# Nanobody mutations against a Chryseobacterium DUF2461 protein

The target was a DUF2461 domain-containing protein from Chryseobacterium sp.

Target sequence: MIFRNCIFRIYKDTRFSKDKTPYKNNLGASLVEKGPKTLNHAGYYIHLEPGKSFLAGGVYMTEPKNLKAIRETISSDGDSFLKILNKKSFKDILELQGTKLVKVPQGFEKEDPMGDYLKFKQFTVFHPLSDADVLDKDFVMNTVKVLKEIYPFNRFLNDAIGN

Starting nanobody, numbered sequentially rather than by an antibody scheme: EVQLQESGGGLVQAGGSLRLSCAASGRIFGIFSMGWFRQAPGKEREFVAEIWWFINRTYYADSVKGRFTISRDNAKNTVYLQMNSLKPEDTAVYYCAARLPGSLEFDYWGQGTQVTVSS

A model of the two together, with the target as the first chain:
Amino acid sequence: MIFRNCIFRIYKDTRFSKDKTPYKNNLGASLVEKGPKTLNHAGYYIHLEPGKSFLAGGVYMTEPKNLKAIRETISSDGDSFLKILNKKSFKDILELQGTKLVKVPQGFEKEDPMGDYLKFKQFTVFHPLSDADVLDKDFVMNTVKVLKEIYPFNRFLNDAIGN
Amino acid sequence: EVQLQESGGGLVQAGGSLRLSCAASGRIFGIFSMGWFRQAPGKEREFVAEIWWFINRTYYADSVKGRFTISRDNAKNTVYLQMNSLKPEDTAVYYCAARLPGSLEFDYWGQGTQVTVSS
Repeated sequence: MIFRNCIFRIYKDTRFSKDKTPYKNNLGASLVEKGPKTLNHAGYYIHLEPGKSFLAGGVYMTEPKNLKAIRETISSDGDSFLKILNKKSFKDILELQGTKLVKVPQGFEKEDPMGDYLKFKQFTVFHPLSDADVLDKDFVMNTVKVLKEIYPFNRFLNDAIGN
Repeated sequence: EVQLQESGGGLVQAGGSLRLSCAASGRIFGIFSMGWFRQAPGKEREFVAEIWWFINRTYYADSVKGRFTISRDNAKNTVYLQMNSLKPEDTAVYYCAARLPGSLEFDYWGQGTQVTVSS
């Protein structure tokens, strides 16, 4: 569906061959979704690194006009945004994260009911992975399930930005 | 390009504290994480701590857990390493490092700052 224009890339730490002990090597891979609207739009990120693995979605880096559009939509349609975040299957496995402004951004009321969300500089959701999760025989299927839960969040953000 | 500048190193007695700072400048938008590494004479550079920018996660080497705290000041584009309960084994050159999206390695490095812990 949304992957029609995606390019998936996997990066590994290839510094050493198998002729040395791997216990000092960092092994990891990242999958970067690339489409016609690259990093300016909500997407998916898979990070595989021992002790530091996670799945993520949302908008990490976008133009100021897109960030403003996202905030305007959250302010005007906060109920739809909260419905996505508060869905049990979403809330159980995903956490909205990002750095925040100190104050509600200019152009919004100080007491905006969505003020805490308007303060985000990024709109990202996060799912931690243990090393056991990554090594699980069902890892790929479990990952797909998480990415499917991220989809309504990504769609909300991308609809706000406008295609 | 990203430029990283460490400060705050010096000489301190065992059991003491220091706070290292790393100021980032240049094309800093899009930094994925920043971290600290250290290298003692004759030893390999080792990971100390890392803080992610877009997720609220920090990571520590086992040797420093409970004694070191990494933090950030988003307004100043600066990362700090608070080092408490310092030991002579913590003596090293401490390097600030940053990685960008899609990289598993740290792409940018500072010049390093010396920390010396006397017994």

All structures and outcomes here were computed, and nothing was measured in a lab.

## CDR2 and the target's aromatic patch

Mutating binder phenylalanine 54 to serine was predicted to leave the target held more weakly. In the starting design, this CDR2 ring lay against target Phe54, Tyr60 and Thr124, whereas the serine candidate could not be placed reliably. A small polar side chain was probably a poor partner for that largely aromatic surface. The starting design remained the current lead.

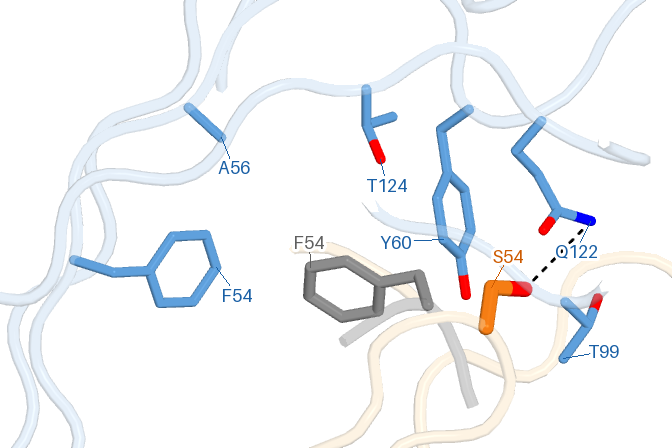
Binder phenylalanine 54 (gray) to serine (orange), with target residues in blue, including Phe54, Tyr60 and Thr124. In every panel, a dashed line is a polar contact in that particular model; only those that persist from model to model count as bonds in the text.

With isoleucine 55 to leucine, the binder was predicted to grip the target far worse. Ile55 had nestled against target Phe54, Gln97 and Phe126, and no trustworthy arrangement emerged for leucine. The two side chains are similarly hydrophobic but branch at different carbons, which suggested a site sensitive to shape. Ile55 stayed.

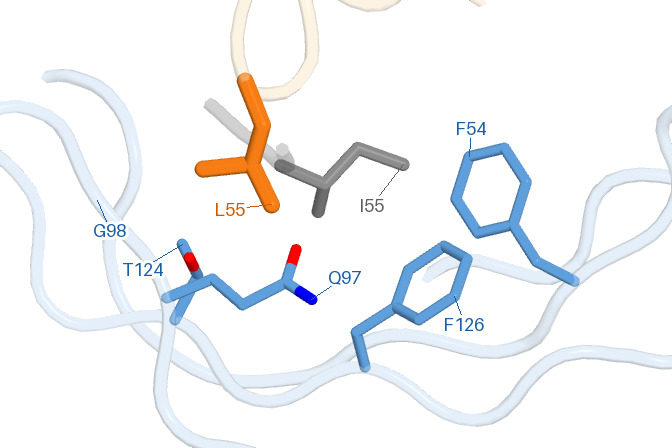
Binder isoleucine 55 to leucine, near target Phe54, Gln97 and Phe126.

## CDR3 and the surface around target Tyr60

Following glycine 102 to aspartate, the binder was expected to bind about as tightly as the current lead. Gly102 in CDR3 had only grazed target Tyr11, Ser30 and Tyr45, and aspartate found no consistent partner. Binder Leu104 also lost its contact with target Gly28, at no evident cost. The mutation was not kept.

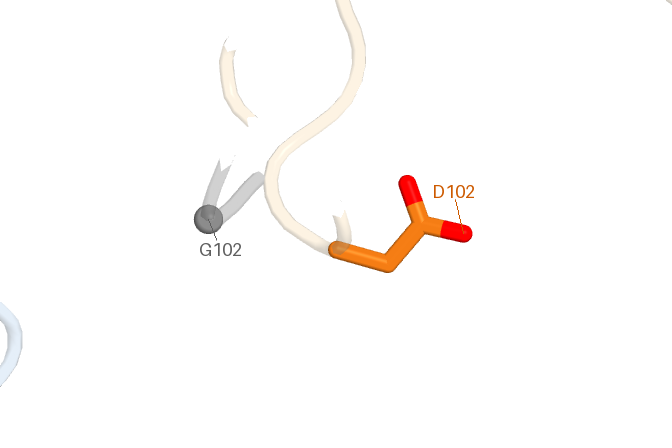
Binder glycine 102 to aspartate, with the old binder overlaid on the new pose and no target residue close enough to draw.

The modelled grip of the arginine 99 to tyrosine candidate loosened sharply. Binder Arg99 had formed a salt bridge with target Glu49, while also lying near the like charge of target Lys52. Tyrosine gave no dependable model of the complex. A neutral ring would remove both the attraction and the repulsion, so the salt bridge may have mattered more, although the ring could also have fitted badly. Arg99 was retained.

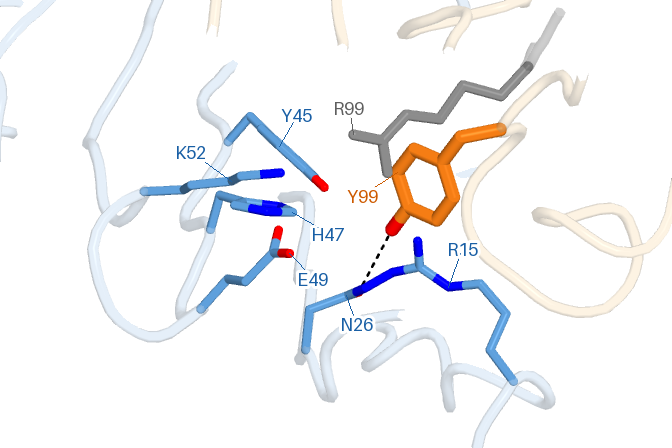
Binder arginine 99 to tyrosine, near target His47, Glu49 and Lys52.

With binder glycine 102 to serine, the computed complex seemed about as tightly bound as before. Like aspartate, serine made no lasting contact where glycine had skimmed the target, and binder Ile55 lost touch with target Gln97. Position 102 appeared to contribute little, and the current lead was unchanged.

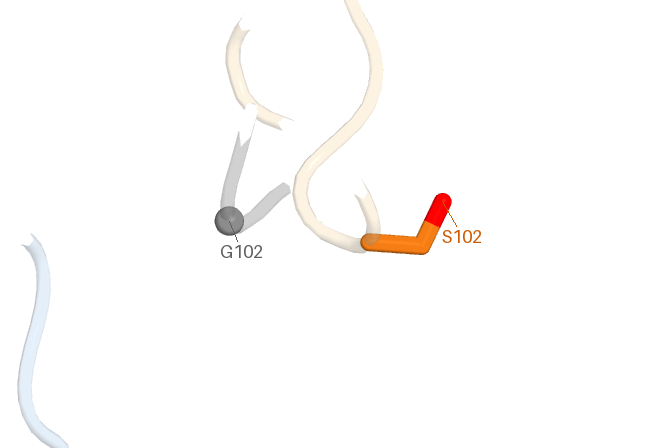
Binder glycine 102 to serine, with the old binder overlaid on the new pose and no target residue within drawing range.

Mutating binder phenylalanine 54 to asparagine was predicted to leave the target held far more weakly. The candidate's position on the target was too uncertain to show what replaced the ring's contacts with target Phe54, Tyr60 and Thr124. Together with serine, this pointed to a need for nonpolar surface here. The candidate was dropped.

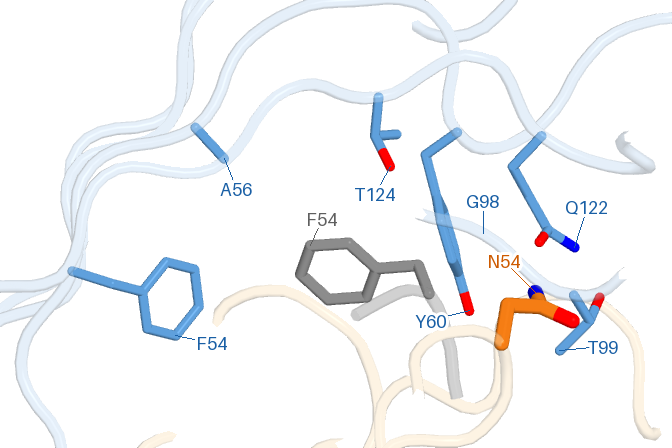
Binder phenylalanine 54 to asparagine, overlaid on the earlier design's pose beside target Phe54, Tyr60 and Thr124.

With glutamate 105 to arginine, the binder was predicted to grip about the same. Glu105 had merely brushed target Arg15. Arginine reached target Asp13 and formed a salt bridge, but its positive charge also sat near Arg15, so the effects may have cancelled. Elsewhere, binder Phe32 moved from target Tyr45 and Tyr60 to target Phe54, and binder Trp52 exchanged target His47 for Lys52. The mutation was not carried forward.

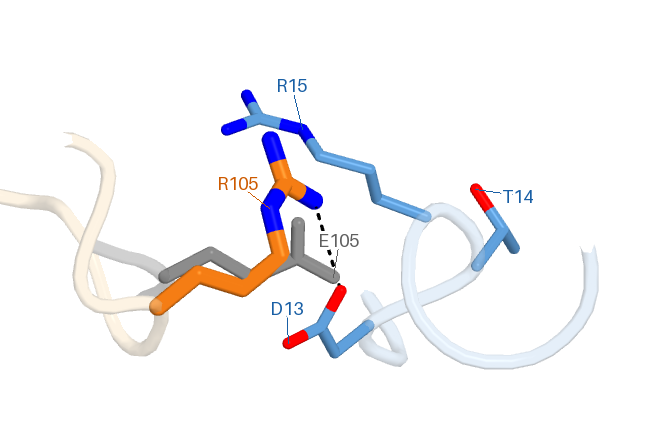
Binder glutamate 105 to arginine, beside target Asp13, Thr14 and Arg15.

Following proline 101 to leucine, the binder was expected to bind more tightly, and this candidate became the current lead. Pro101 had rested on target Tyr60, while leucine reached both Tyr45 and Tyr60. The longer nonpolar side chain plausibly covered the two rings better. Binder Phe32 and Trp52 changed partners just as they had in the Arg105 candidate, so that rearrangement alone was unlikely to explain the gain.

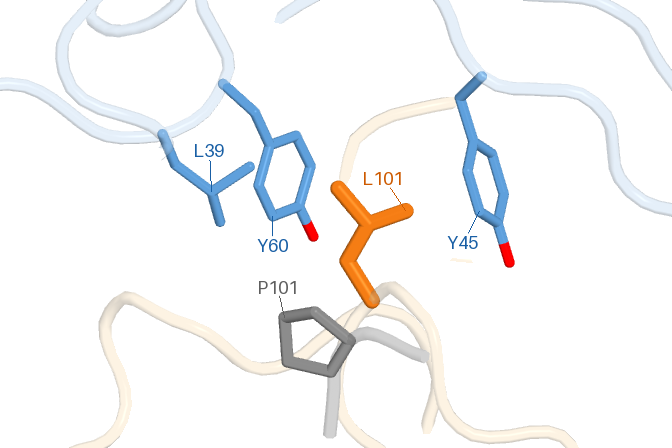
Binder proline 101 to leucine, with target Leu39, Tyr45 and Tyr60.

## CDR2 and CDR3 along the target's strands

Mutating binder phenylalanine 54 to aspartate was predicted to weaken the hold on the target. In the current lead, Phe54 touched target Tyr60 and shared a backbone-to-backbone hydrogen bond with target Gly98. Aspartate contacted target Tyr60 and Gln122 but lacked that bond. Partly burying a charge without a positive partner was probably costly, and the mutation was set aside.

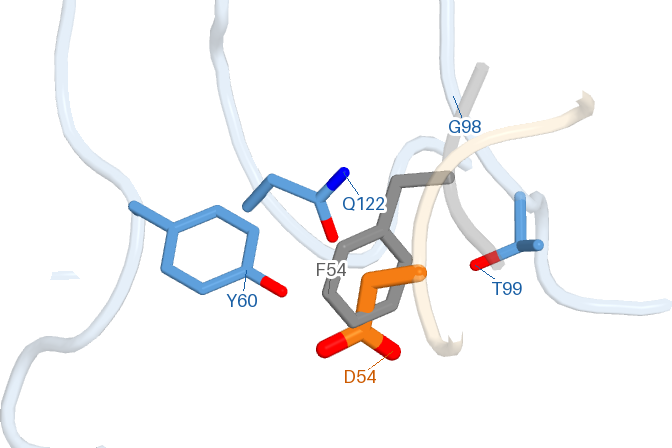
Binder phenylalanine 54 to aspartate, near target Tyr60, Gly98 and Gln122.

With binder tryptophan 52 to threonine, the modelled complex seemed much more loosely bound. The indole had spanned target Lys52, Phe54 and Phe126, and the threonine candidate settled into no credible binding mode. Threonine was presumably too small to bridge those residues. Trp52 stayed.

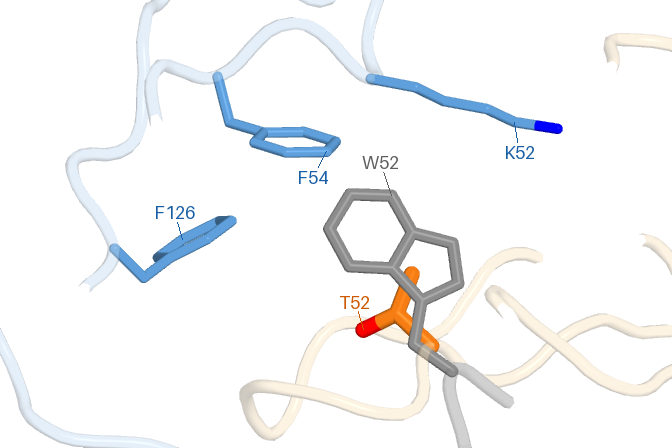
Binder tryptophan 52 to threonine, with target Lys52, Phe54 and Phe126.

Mutating binder tyrosine 59 to lysine together with serine 103 to alanine was predicted to leave the target held far more weakly. Tyr59 had leaned on target Lys52, whereas Ser103 had scarcely reached target Arg9. The new complex could not be modelled with confidence. Placing one lysine beside another was a plausible cause, but neither mutation was tested alone. Both were discarded.

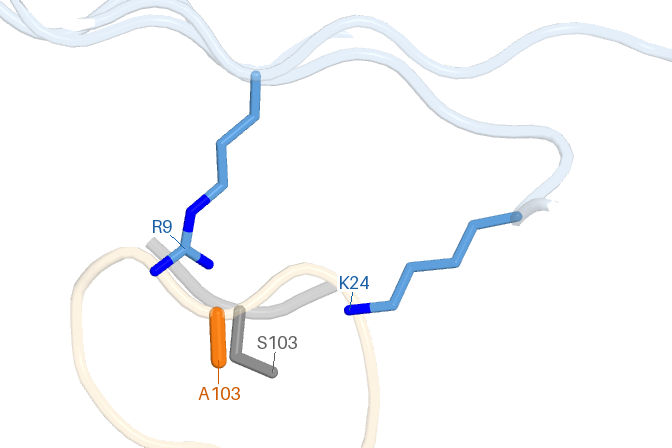
Binder serine 103 to alanine, overlaid on the earlier design's pose near target Arg9 and Lys24.

With tryptophan 53 to isoleucine and isoleucine 55 to tryptophan, the binder was predicted to grip the target better. Position 53 made only glancing contact with target Thr99 before and after. Ile55 had touched target Gln97 and Phe126; Trp55 kept those, added target Phe54 and Ala56, and hydrogen-bonded to target Thr124. Binder Phe32 gained target His47, while binder Ile31 lost its backbone hydrogen bond to target Tyr60.

An indole offers both a broad face and a hydrogen-bond donor, which could suit this patch, though the two mutations' contributions were not separated. Both joined Leu101 in the current lead.

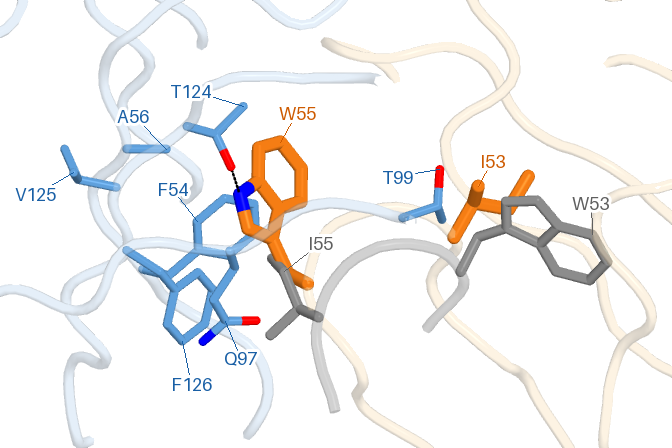
Binder isoleucine 55 to tryptophan and tryptophan 53 to isoleucine, near target Phe54, Gln97, Thr99, Thr124 and Phe126.

Following tyrosine 59 to aspartate and leucine 104 to phenylalanine, the binder was expected to bind less tightly. Asp59 kept little of the tyrosine's contact with target Lys52, despite its complementary charge. Leu104 had met target Tyr11, Gly28 and Glu49; phenylalanine gave up Tyr11 and added Asn26, Leu27 and His47. Binder Arg57 left target Phe126 to lie against target Lys52 and hydrogen-bond to the backbone of Gly51. The new contacts apparently did not repay those lost, but the loss could not be assigned to either mutation. Neither was kept.

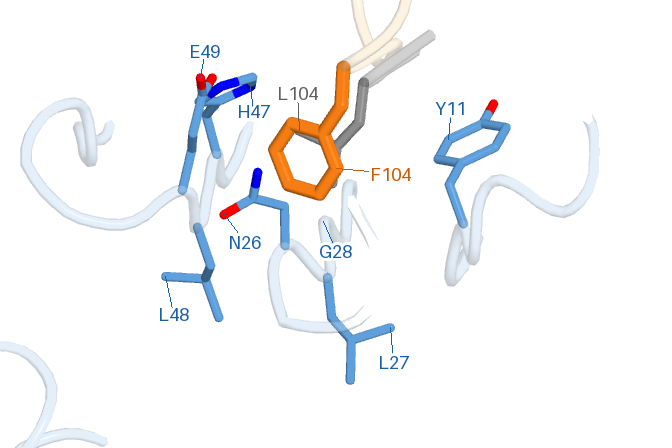
Binder leucine 104 to phenylalanine, near target Tyr11, Asn26, Gly28, His47 and Glu49.

The predicted grip of the arginine 57 to serine candidate loosened. Binder Arg57 had lain along target Phe126, which serine hardly reached, and binder Trp52 lost its contacts with target Lys52 and Phe126. The long arginine side chain may have both covered the ring and steadied the nearby tryptophan. The current lead kept Arg57.

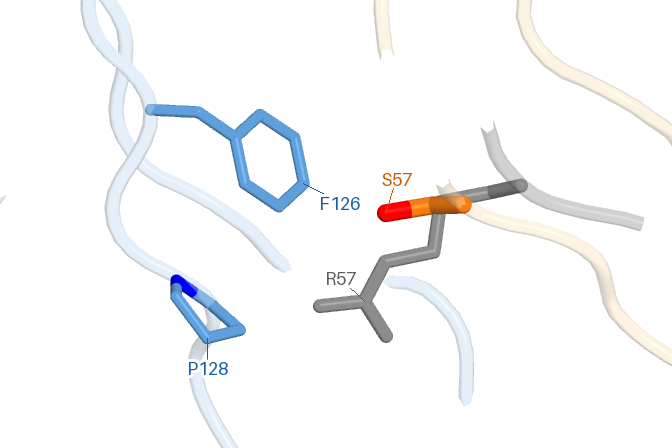
Binder arginine 57 to serine, with target Phe126 and Pro128.

With binder phenylalanine 54 to valine, the computed complex seemed more tightly bound, and the mutation was adopted. Valine touched the same target residues, Tyr60 and Gln122, but the binder shifted and its Ile31 regained the backbone hydrogen bond to Tyr60. Unlike serine, asparagine and aspartate, valine reduced bulk while staying nonpolar, which may have let the loops seat better.

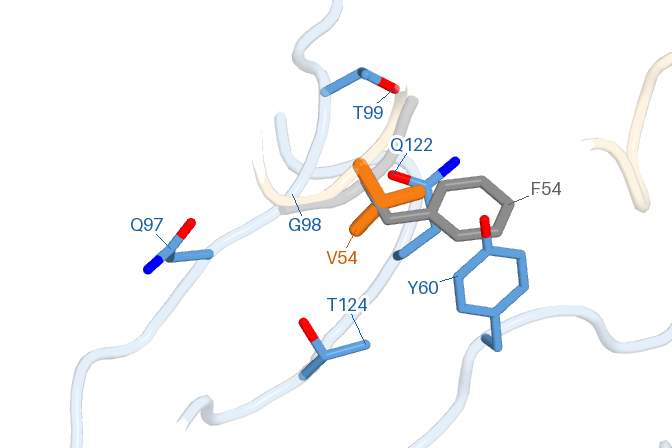
Binder phenylalanine 54 to valine, near target Tyr60, Gly98 and Gln122.

## The whole interface

The best design carried tryptophan 53 to isoleucine, phenylalanine 54 to valine, isoleucine 55 to tryptophan and proline 101 to leucine. It was predicted to bind far better than the starting nanobody, and its interface was modelled with confidence.

Final sequence: EVQLQESGGGLVQAGGSLRLSCAASGRIFGIFSMGWFRQAPGKEREFVAEIWIVWNRTYYADSVKGRFTISRDNAKNTVYLQMNSLKPEDTAVYYCAARLLGSLEFDYWGQGTQVTVSS

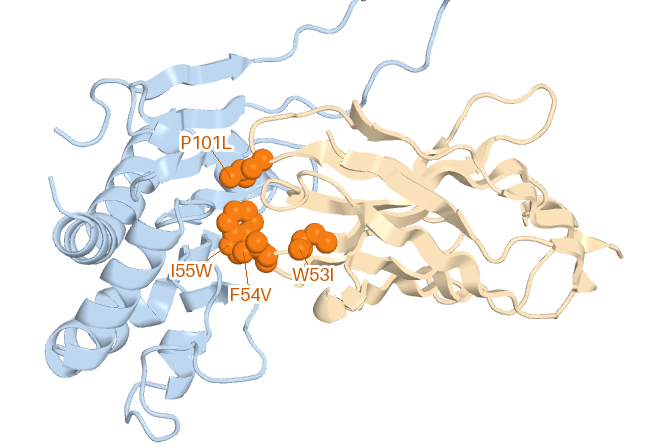
The final complex, with the target in pale blue, the binder in pale orange and the side chains that differ from the start as orange spheres.

The predictions favored a binder that covered the target's aromatic residues with well-fitted, mostly nonpolar side chains. Over target Phe54 and Phe126, that meant a large ring at binder position 52, a long arginine at 57, and tryptophan at 55, which was tested only alongside Ile53. Around target Tyr60, it meant a compact valine at binder position 54 and a leucine at 101 that also reached target Tyr45. At the charged patch, the favored designs kept binder Arg99 paired with target Glu49, and binder Tyr59 and the unmutated Glu50 against target Lys52.

The predictions disfavored polar or acidic residues at binder position 54, leucine at 55, short side chains at 52 or 57, tyrosine at 99, and both double mutations that removed Tyr59. The mutations tried at 102 and 105 made little predicted difference, even when one added a salt bridge.